# Tuning an antibody against a cold shock domain protein

The starting design is an antibody Fv, made of heavy chain (HC) and light chain (LC) variable domains. Its target is a cold shock domain-containing protein from Gammaproteobacteria.

Target sequence: MSKSPKGRSGQSPKRKPAAKPANRPAPVNSAKETGIVKWFNVKKGFGFITRDAGDDIFVHYRNIEGNGRRAIAEGDRVQFVVIDGDKGLQADEVETI

Starting design: VH: QVQLQQSGPGLVKPSGTLSLTCAVSGASILDGYSLSWVRQSPGRGLEWIGGIFLSGYINYSPSLKSRVTMSVDQPKNQFSLHLTSVTAADTAVYYCARVGSKGDYWGQGTLVTVSS VL: DIQLTQSPSSLSVSVGDRVTITCRASQAIILGVAWYQQKPGKAPKLLLYATKRLGSGVPSRFSGSGSGTDFTLTISSLQPEDFATYYCQHDGVASFFGGGTKVEIK

Backbone model:
């Protein structure tokens, strides 16, 4: 029932990031997620995706895979990875599916 | 691998039009996040001129907006800058830049001198 | 619209020093800043974007932080190749630059 544990420890404070750059935000979960674009404003340069889990996640225009320099739009189905930014979680590697 | 090669005249007469072209190789100009022009007057800092962003949205620096146009030539994989009614204040090194998933790439810079 | 004020305008430092450069926006910015390094006669090189994300091939001694109006570039231990001028840029669709910070040898 409510037993979908998310206690994923893989990206949390490991012993030691021997091979990883220390100043780069680590992915919270490296598996790709999916969601639906809530809105994106090209003139503002950002928007939000509603994750399949229901909460919204911020997307910066530079985090959109810019194939054809195409933006994303309300209602688009997207896949992305979740990263931990300064102001909370953000979507990265965002592309329509 | 991605390279930006600039071309265009380095000398422009006052009241004329400055025209520069940036040819992109190693990647399509349709890929990536932005195409932009930046300039730098001798001994001074960087000044953003304008950019072409996602979905073809174009934005220009307010101080130059009335005199500047940028365009894309997709078949030639090039983008261009036109700045009209130039004066000596427009003398600068002009750079093109492309930002995409493979990183940030800049042209070599073109010194454009506005002089009689 | 958005103005970026960098401080200091110049620094005189030694190899191995920790260097901190600040960038203050005239109004809160959501998209953060990018940071560039420029050496004389060369095009700028991206160091960081979206405030803290490392550019491709950029050494980990460079880091960024901040939000709202106040942003910082840090070089944890200055190397000889890090003497250069550094610029912040609004990482949005109005991509204004700060005035630059020249980092030079003491």
């Amino acid at each position: 029932m409510s037993k979908s544990p998310k206690g994923r420890s893989g990206q949390s404070p490991k012993r030691k990031p021997a091979a990883k750059p220390a100043n780069r935000p680590a992915p919270v979960n490296s598996a790709k997620e999916t969601g639906i674009v809530k809105w994106f404003n090209v003139k503002k340069g950002f928007g939000f995706i509603t994750r399949d889990a229901g909460d919204d996640i911020f997307v910066h225009y530079r985090n959109i895979e810019g194939n054809g320099r195409r933006a994303i739009a309300e209602g688009d189905r997207v896949q992305f990875v979740v990263i931990d930014g300064d102001k909370g979680l953000q979507a990265d590697e965002v592309e329509t599916i | 691998q991605v390279q930006l090669q600039q071309s265009g005249p380095g000398l422009v007469k006052p009241s004329g039009t400055l025209s520069l072209t940036c040819a992109v190789s190693g990647a399509s100009i349709l890929d990536g996040y932005s195409l932009s022009w930046v300039r730098q007057s001798p001994g001074r800092g960087l000044e953003w001129i304008g950019g072409i962003f996602l979905s073809g949205y174009i934005n220009y620096s307010p101080s130059l907006k009335s005199r500047v146009t940028m365009s894309v030539d997709q078949p030639k994989n090039q983008f261009s800058l036109h700045l009209t009614s130039v004066t000596a204040a427009d003398t600068a090194v002009y750079y093109c830049a492309r930002v995409g998933s493979k990183g940030d790439y800049w042209g070599q810079g073109t010194l454009v001198t506005v002089s009689s | 619209d958005i103005q970026l004020t960098q401080s200091p305008s110049s620094l005189s430092v030694s190899v191995g020093d920790r260097v901190t450069i600040t960038c203050r926006a005239s109004q809160a910015i959501i998209l953060g800043v990018a940071w560039y390094q420029q050496k004389p006669g060369k095009a700028p090189k991206l160091l960081l974007y979206a405030t803290k994300r490392l550019g491709s091939g950029v050494p980990s001694r460079f880091s960024g932080s901040g939000s709202g109006t106040d942003f910082t570039l840090t070089i944890s231990s200055l190397q000889p190749e890090d003497f250069a001028t550094y610029y912040c840029q609004h990482d949005g669709v109005a991509s204004f630059f700060g005035g630059g910070t020249k980092v030079e040898i003491k």

Numbering runs sequentially along each chain rather than following an antibody scheme. Binder residues are marked HC or LC, and unmarked residues belong to the target. Every structure and effect here is computed, with no experimental confirmation.

In the starting model, HC CDR-H1 and CDR-H2 lie along the target from Y61 to A71, and CDR-H2 also reaches V42 and K43. LC CDR-L1 rests against F46, F58 and H60, while LC D91 forms a salt bridge with R62. Each variant is built on the current lead, the best design so far, and compared with it.

## The heavy chain's first and second loops

HC L54F modifies CDR-H2, and predicted affinity falls. The leucine nestles among Y61, I64, R69 and A71, whereas phenylalanine keeps only A71, and HC L30 loses its backbone hydrogen bonds to G68 and R69. A flat, rigid ring probably fits this spot less well than a branched chain.

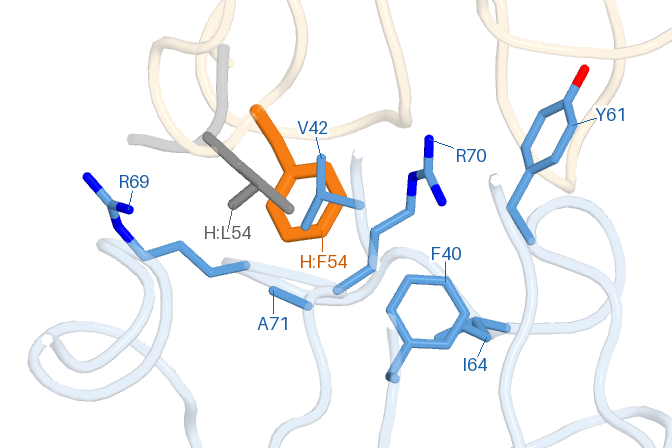
HC L54F near Y61, I64, R69 and A71, with the old side chain gray, the new one orange and target residues blue. These views use one predicted model apiece and draw its polar contacts as dashes; a bond that most other predictions lack is treated as absent in the text.

With HC I29S in place, the binder underperforms the current lead in the prediction. The pose shifts, this CDR-H1 position loses its backbone hydrogen bond to R69, and serine only grazes G68. HC L30 also lets go of G68 and R69. Since the lost bond comes from the main chain, the hydrophobic side chain may serve to hold the loop in shape.

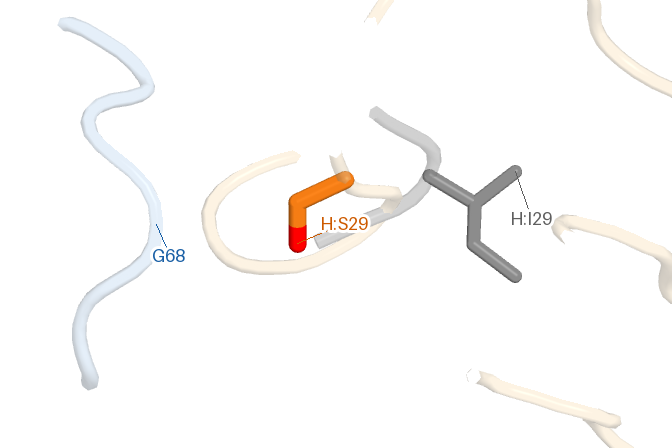
HC I29S beside G68, with the old binder laid onto the new pose.

For HC D31N, the predicted call is reduced binding. Aspartate hydrogen-bonds to the backbone of G68, but asparagine merely brushes G66, N67 and G68, and HC G32 and HC Y33 lose hydrogen bonds too. The two side chains are similar in size, which suggests that the charged carboxylate is the better anchor.

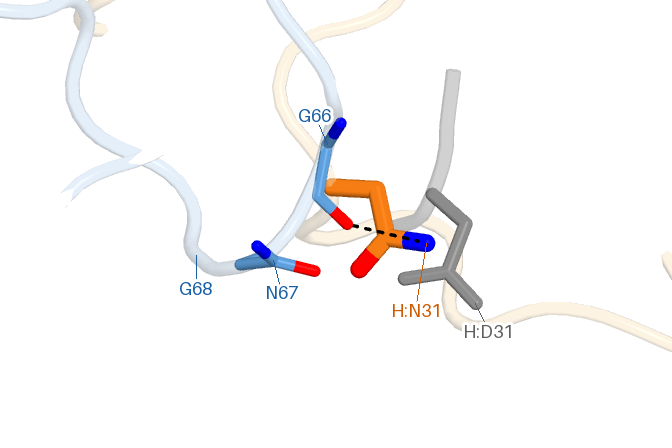
HC D31N next to G66, N67 and G68.

If we introduce HC Y57V, we can expect looser binding. Tyrosine lies against V42 and K43 from CDR-H2, while valine makes no lasting contact, probably because it is too short. Some CDR-H1 backbone bonds disappear as well.

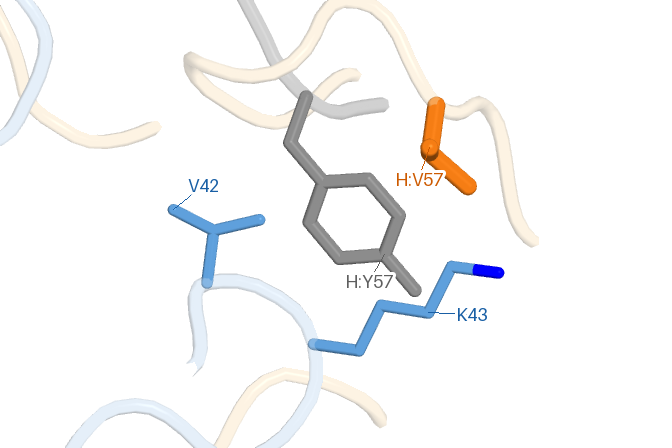
HC Y57V with V42 and K43.

For HC L54D, the predicted outcome is a large loss of affinity. No reliable pose emerges, so there are no new contacts to read. Placing a charge where leucine packs against Y61, I64 and A71 probably costs both hydrophobic contact and the energy of shedding water.

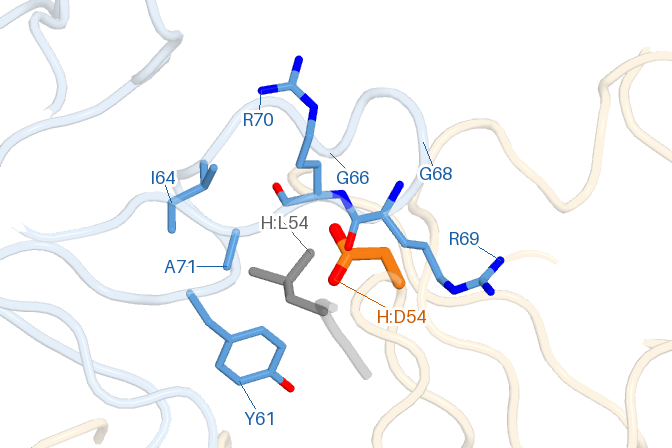
HC L54D near Y61, I64, R69 and A71, with the variant laid onto the earlier pose.

## Around target H60, Y61 and R62

Adding LC A50V should make binding about the same. The CDR-L2 alanine scarcely reaches H60, and valine packs against both H60 and R62. There is room for a larger group, but extra contact need not bring a predicted gain.

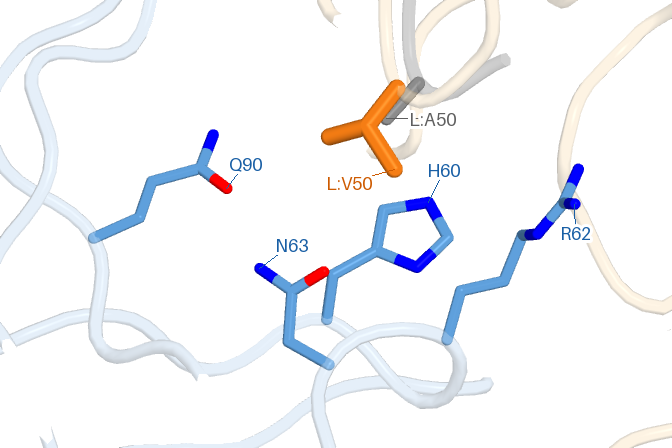
LC A50V beside H60, R62 and N63.

LC G92R alters CDR-L3, and predicted affinity falls sharply. The glycine lies just within reach of Y61, and with arginine the complex cannot be placed with confidence. Crowding, repulsion from nearby K44 or lost backbone flexibility could each be responsible.

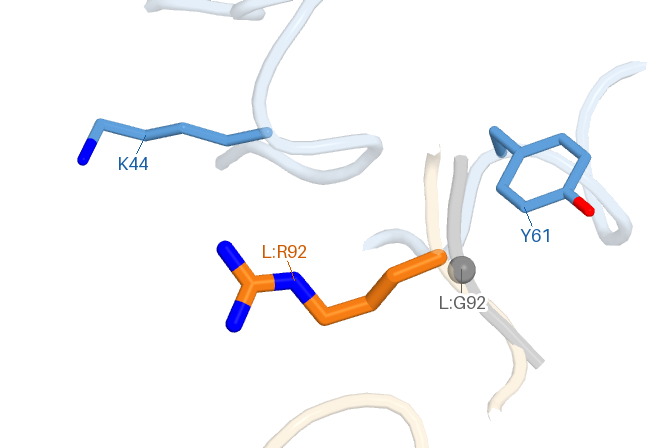
LC G92R near K44 and Y61, with the variant laid onto the earlier pose.

With HC Y33F in place, the binder is predicted to underperform the current lead. This CDR-H1 tyrosine contacts Y61, R62 and I64 through G66, and hydrogen-bonds to the R62 backbone. Without the hydroxyl, that bond goes and the ring touches only Y61 and I64. The position appears to need a side chain that can hydrogen-bond.

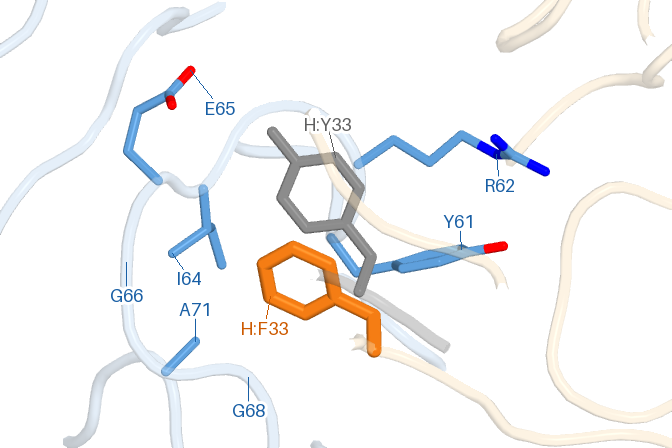
HC Y33F along Y61, R62, I64, E65 and G66.

The predicted call on LC D91S is greatly reduced binding. This CDR-L3 aspartate forms the salt bridge with R62 and a backbone hydrogen bond to H60, and serine yields no dependable pose. Serine is polar but uncharged, so the charge pair is the likely essential feature.

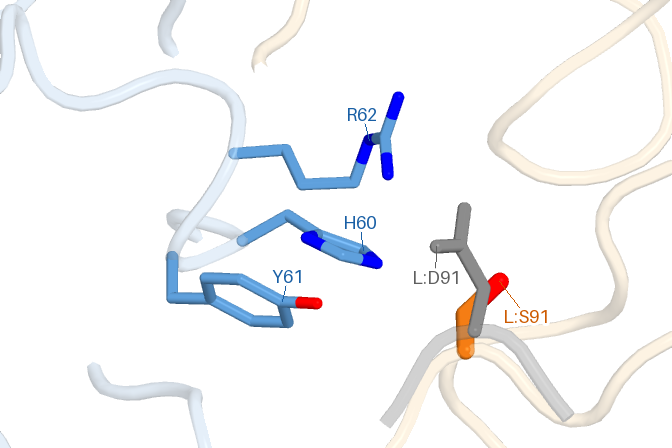
LC D91S near H60, Y61 and R62, with the variant laid onto the earlier pose.

## CDR-H2 and CDR-L1

If we introduce HC S55D + LC I29L, we can expect tighter binding. HC D55 keeps serine's hydrogen bonds to the backbones of R69 and A71 and adds packing against V42 and A71. Its negative charge may also suit the neighborhood of R69 and R70. In CDR-L1, isoleucine only skims K87 and leucine has no persistent contact. This variant cannot separate the two effects, and both mutations enter the current lead.

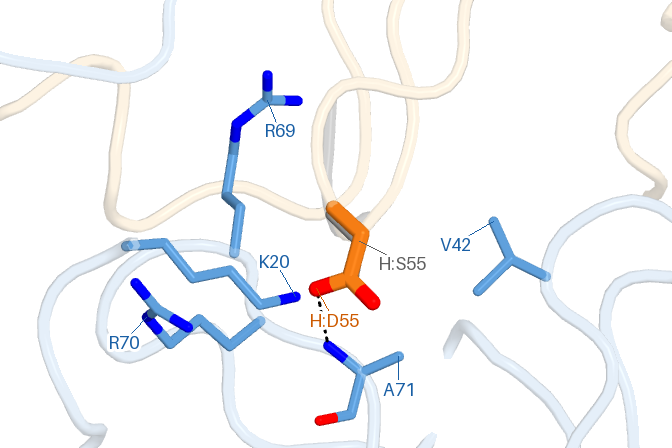
HC S55D near V42, R69, R70 and A71, with the old binder laid onto the new pose.

## The surroundings of target R62

For HC Y33N, the predicted outcome is a gain of affinity. Asparagine still packs against Y61 and R62, but trades tyrosine's bond to the R62 backbone for bonds to the backbones of Y61 and I64. HC S101 also gains a hydrogen bond to E65. A compact amide can both donate and accept hydrogen bonds, which seems to suit this exposed main chain better than a ring does. The mutation is carried forward.

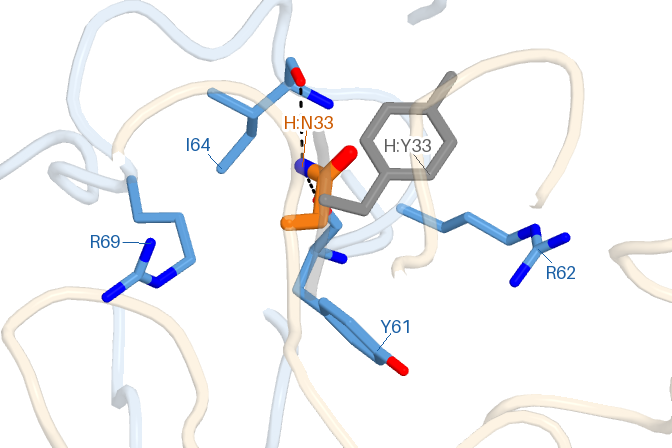
HC Y33N among Y61, R62, I64 and R69.

Adding LC Y49Q should make binding tighter. The framework tyrosine packs against R62, while glutamine hardly touches it. HC N33 and HC S34 now gain hydrogen bonds to R62, although a few contacts elsewhere are lost. Removing the ring may let the arginine settle against the heavy chain. This mutation also joins the current lead.

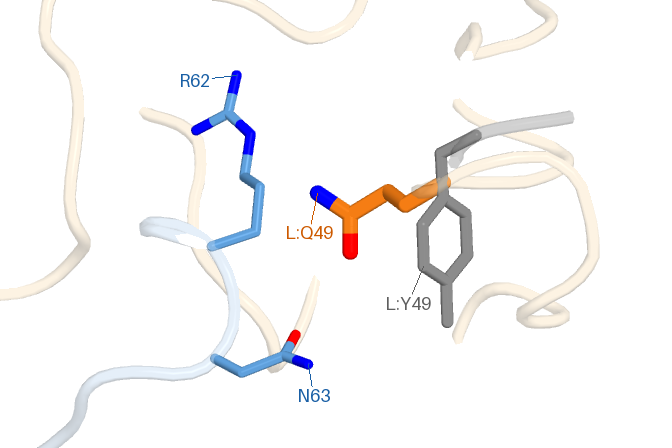
LC Y49Q beside R62 and N63.

## Across the heavy and light chain loops

HC I29V trims a CDR-H1 side chain, and predicted affinity holds steady. Valine keeps the backbone bond to R69 that serine loses, consistent with a branched hydrophobic residue supporting the loop. HC L30 and HC D31 gain bonds to R69, while HC N33 loses its bonds to R62. The current lead stays.

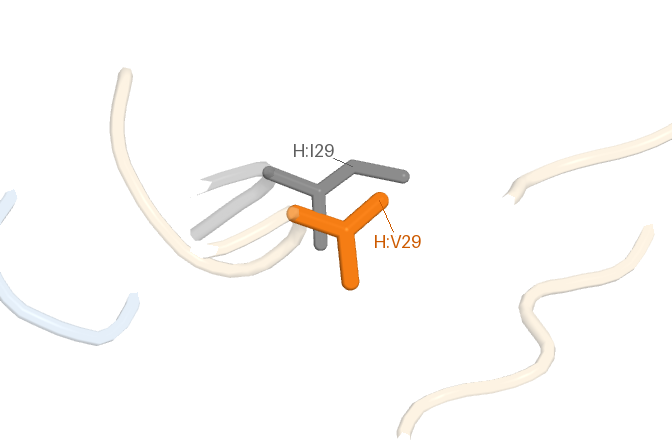
HC I29V, with no target residue close enough to be drawn.

With HC I29V + HC G103L in place, the binder roughly matches the current lead in the prediction. Valine again keeps its bond to R69, and HC position 103 in CDR-H3 has no stable contact as glycine or leucine. HC K102 gains a salt bridge with E93, while HC N33 and HC S34 lose their bonds to R62. Those bonds may therefore be replaceable, and may not fully explain the effect of LC Y49Q. Neither mutation is kept.

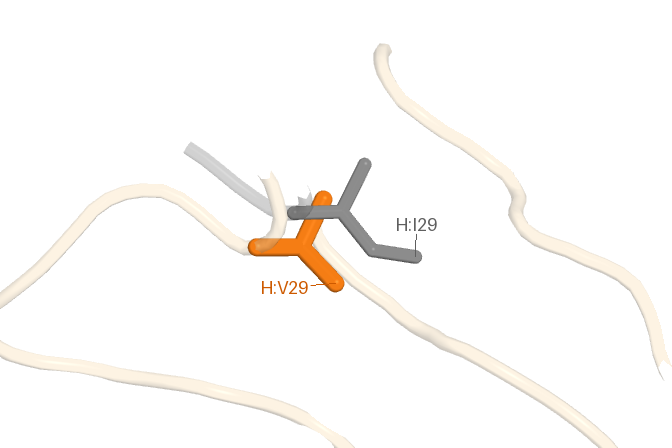
HC I29V from the double variant, with no target residue near enough to appear.

For HC N33W, the predicted call is reduced binding. Tryptophan still packs against Y61 and R62 and bonds to the R62 and I64 backbones, but loses asparagine's bonds to the Y61 backbone and the R62 side chain. HC S34 and HC V99 also lose contacts with R62. The bulky indole, which donates but hardly accepts hydrogen bonds, seems a poorer fit than the amide.

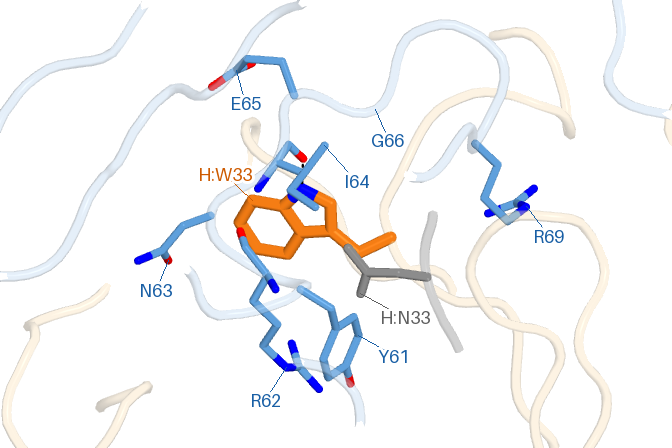
HC N33W against the stretch from Y61 to G66.

If we introduce HC D55S, we can expect looser binding. Restoring serine preserves the bonds to R69 and A71 but gives up the packing against V42 and A71. This reversal isolates the aspartate and supports its part in the earlier paired gain. LC I29L remains untested on its own.

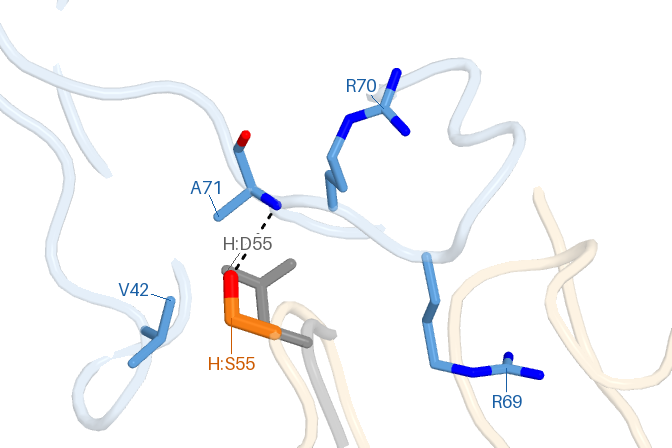
HC D55S near V42, R69, R70 and A71.

For LC D91G, the predicted outcome is a large loss of affinity. In the current lead, aspartate packs against H60, bonds through its backbone to Y61 and pairs with R62. Glycine, like serine, leaves no trustworthy pose, which again points to the salt bridge.

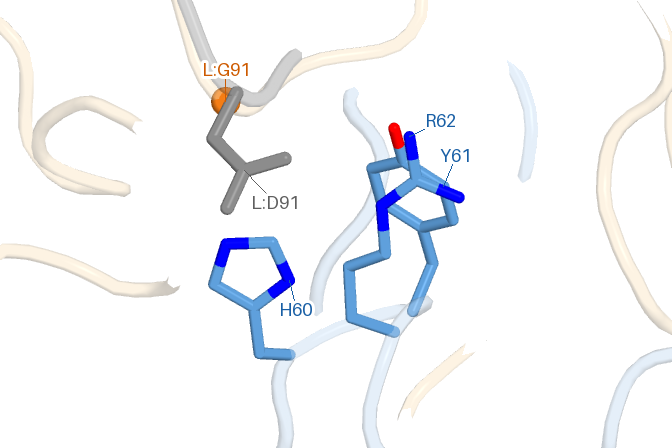
LC D91G near H60, Y61 and R62, with the variant laid onto the earlier pose.

## What this target asks of a binder

The best design carries HC Y33N + HC S55D + LC I29L + LC Y49Q. Its interface is modelled with confidence, and its predicted binding is far better than that of the starting design.

Final design: VH: QVQLQQSGPGLVKPSGTLSLTCAVSGASILDGNSLSWVRQSPGRGLEWIGGIFLDGYINYSPSLKSRVTMSVDQPKNQFSLHLTSVTAADTAVYYCARVGSKGDYWGQGTLVTVSS VL: DIQLTQSPSSLSVSVGDRVTITCRASQALILGVAWYQQKPGKAPKLLLQATKRLGSGVPSRFSGSGSGTDFTLTISSLQPEDFATYYCQHDGVASFFGGGTKVEIK

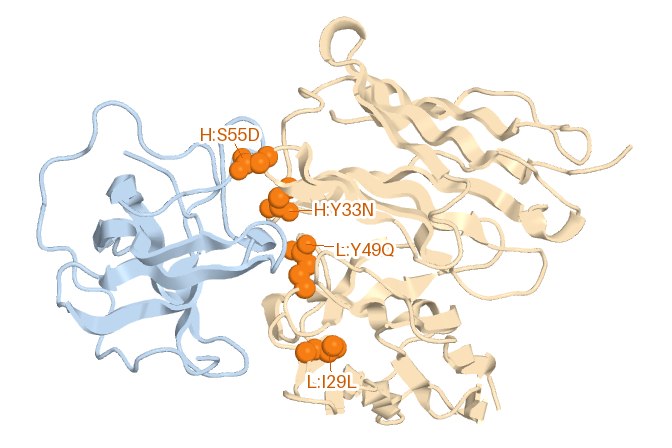
The final complex, with the target pale blue, the binder pale orange and the side chains that differ from the start as orange spheres.

Around Y61 and R62, the predictions favor aspartate at LC 91 to pair with the arginine, a compact hydrogen-bonding amide at HC 33, and glutamine over tyrosine at LC 49. Toward G68, R69 and A71, they favor leucine at HC 54, aspartates at HC 31 and HC 55, and isoleucine or valine at HC 29. Tyrosine at HC 57 supplies the reach to V42 and K43. LC I30 and LC L31 cover the aromatic patch around F46, though no variant tests them.

The predictions argue most strongly against removing the charge at LC 91, putting aspartate at HC 54 or replacing the LC 92 glycine with arginine. They also disfavor aromatic rings at HC 33, phenylalanine at HC 54 and serine at HC 29. Extra bulk at LC 50 or HC 103 is tolerated but brings no predicted benefit.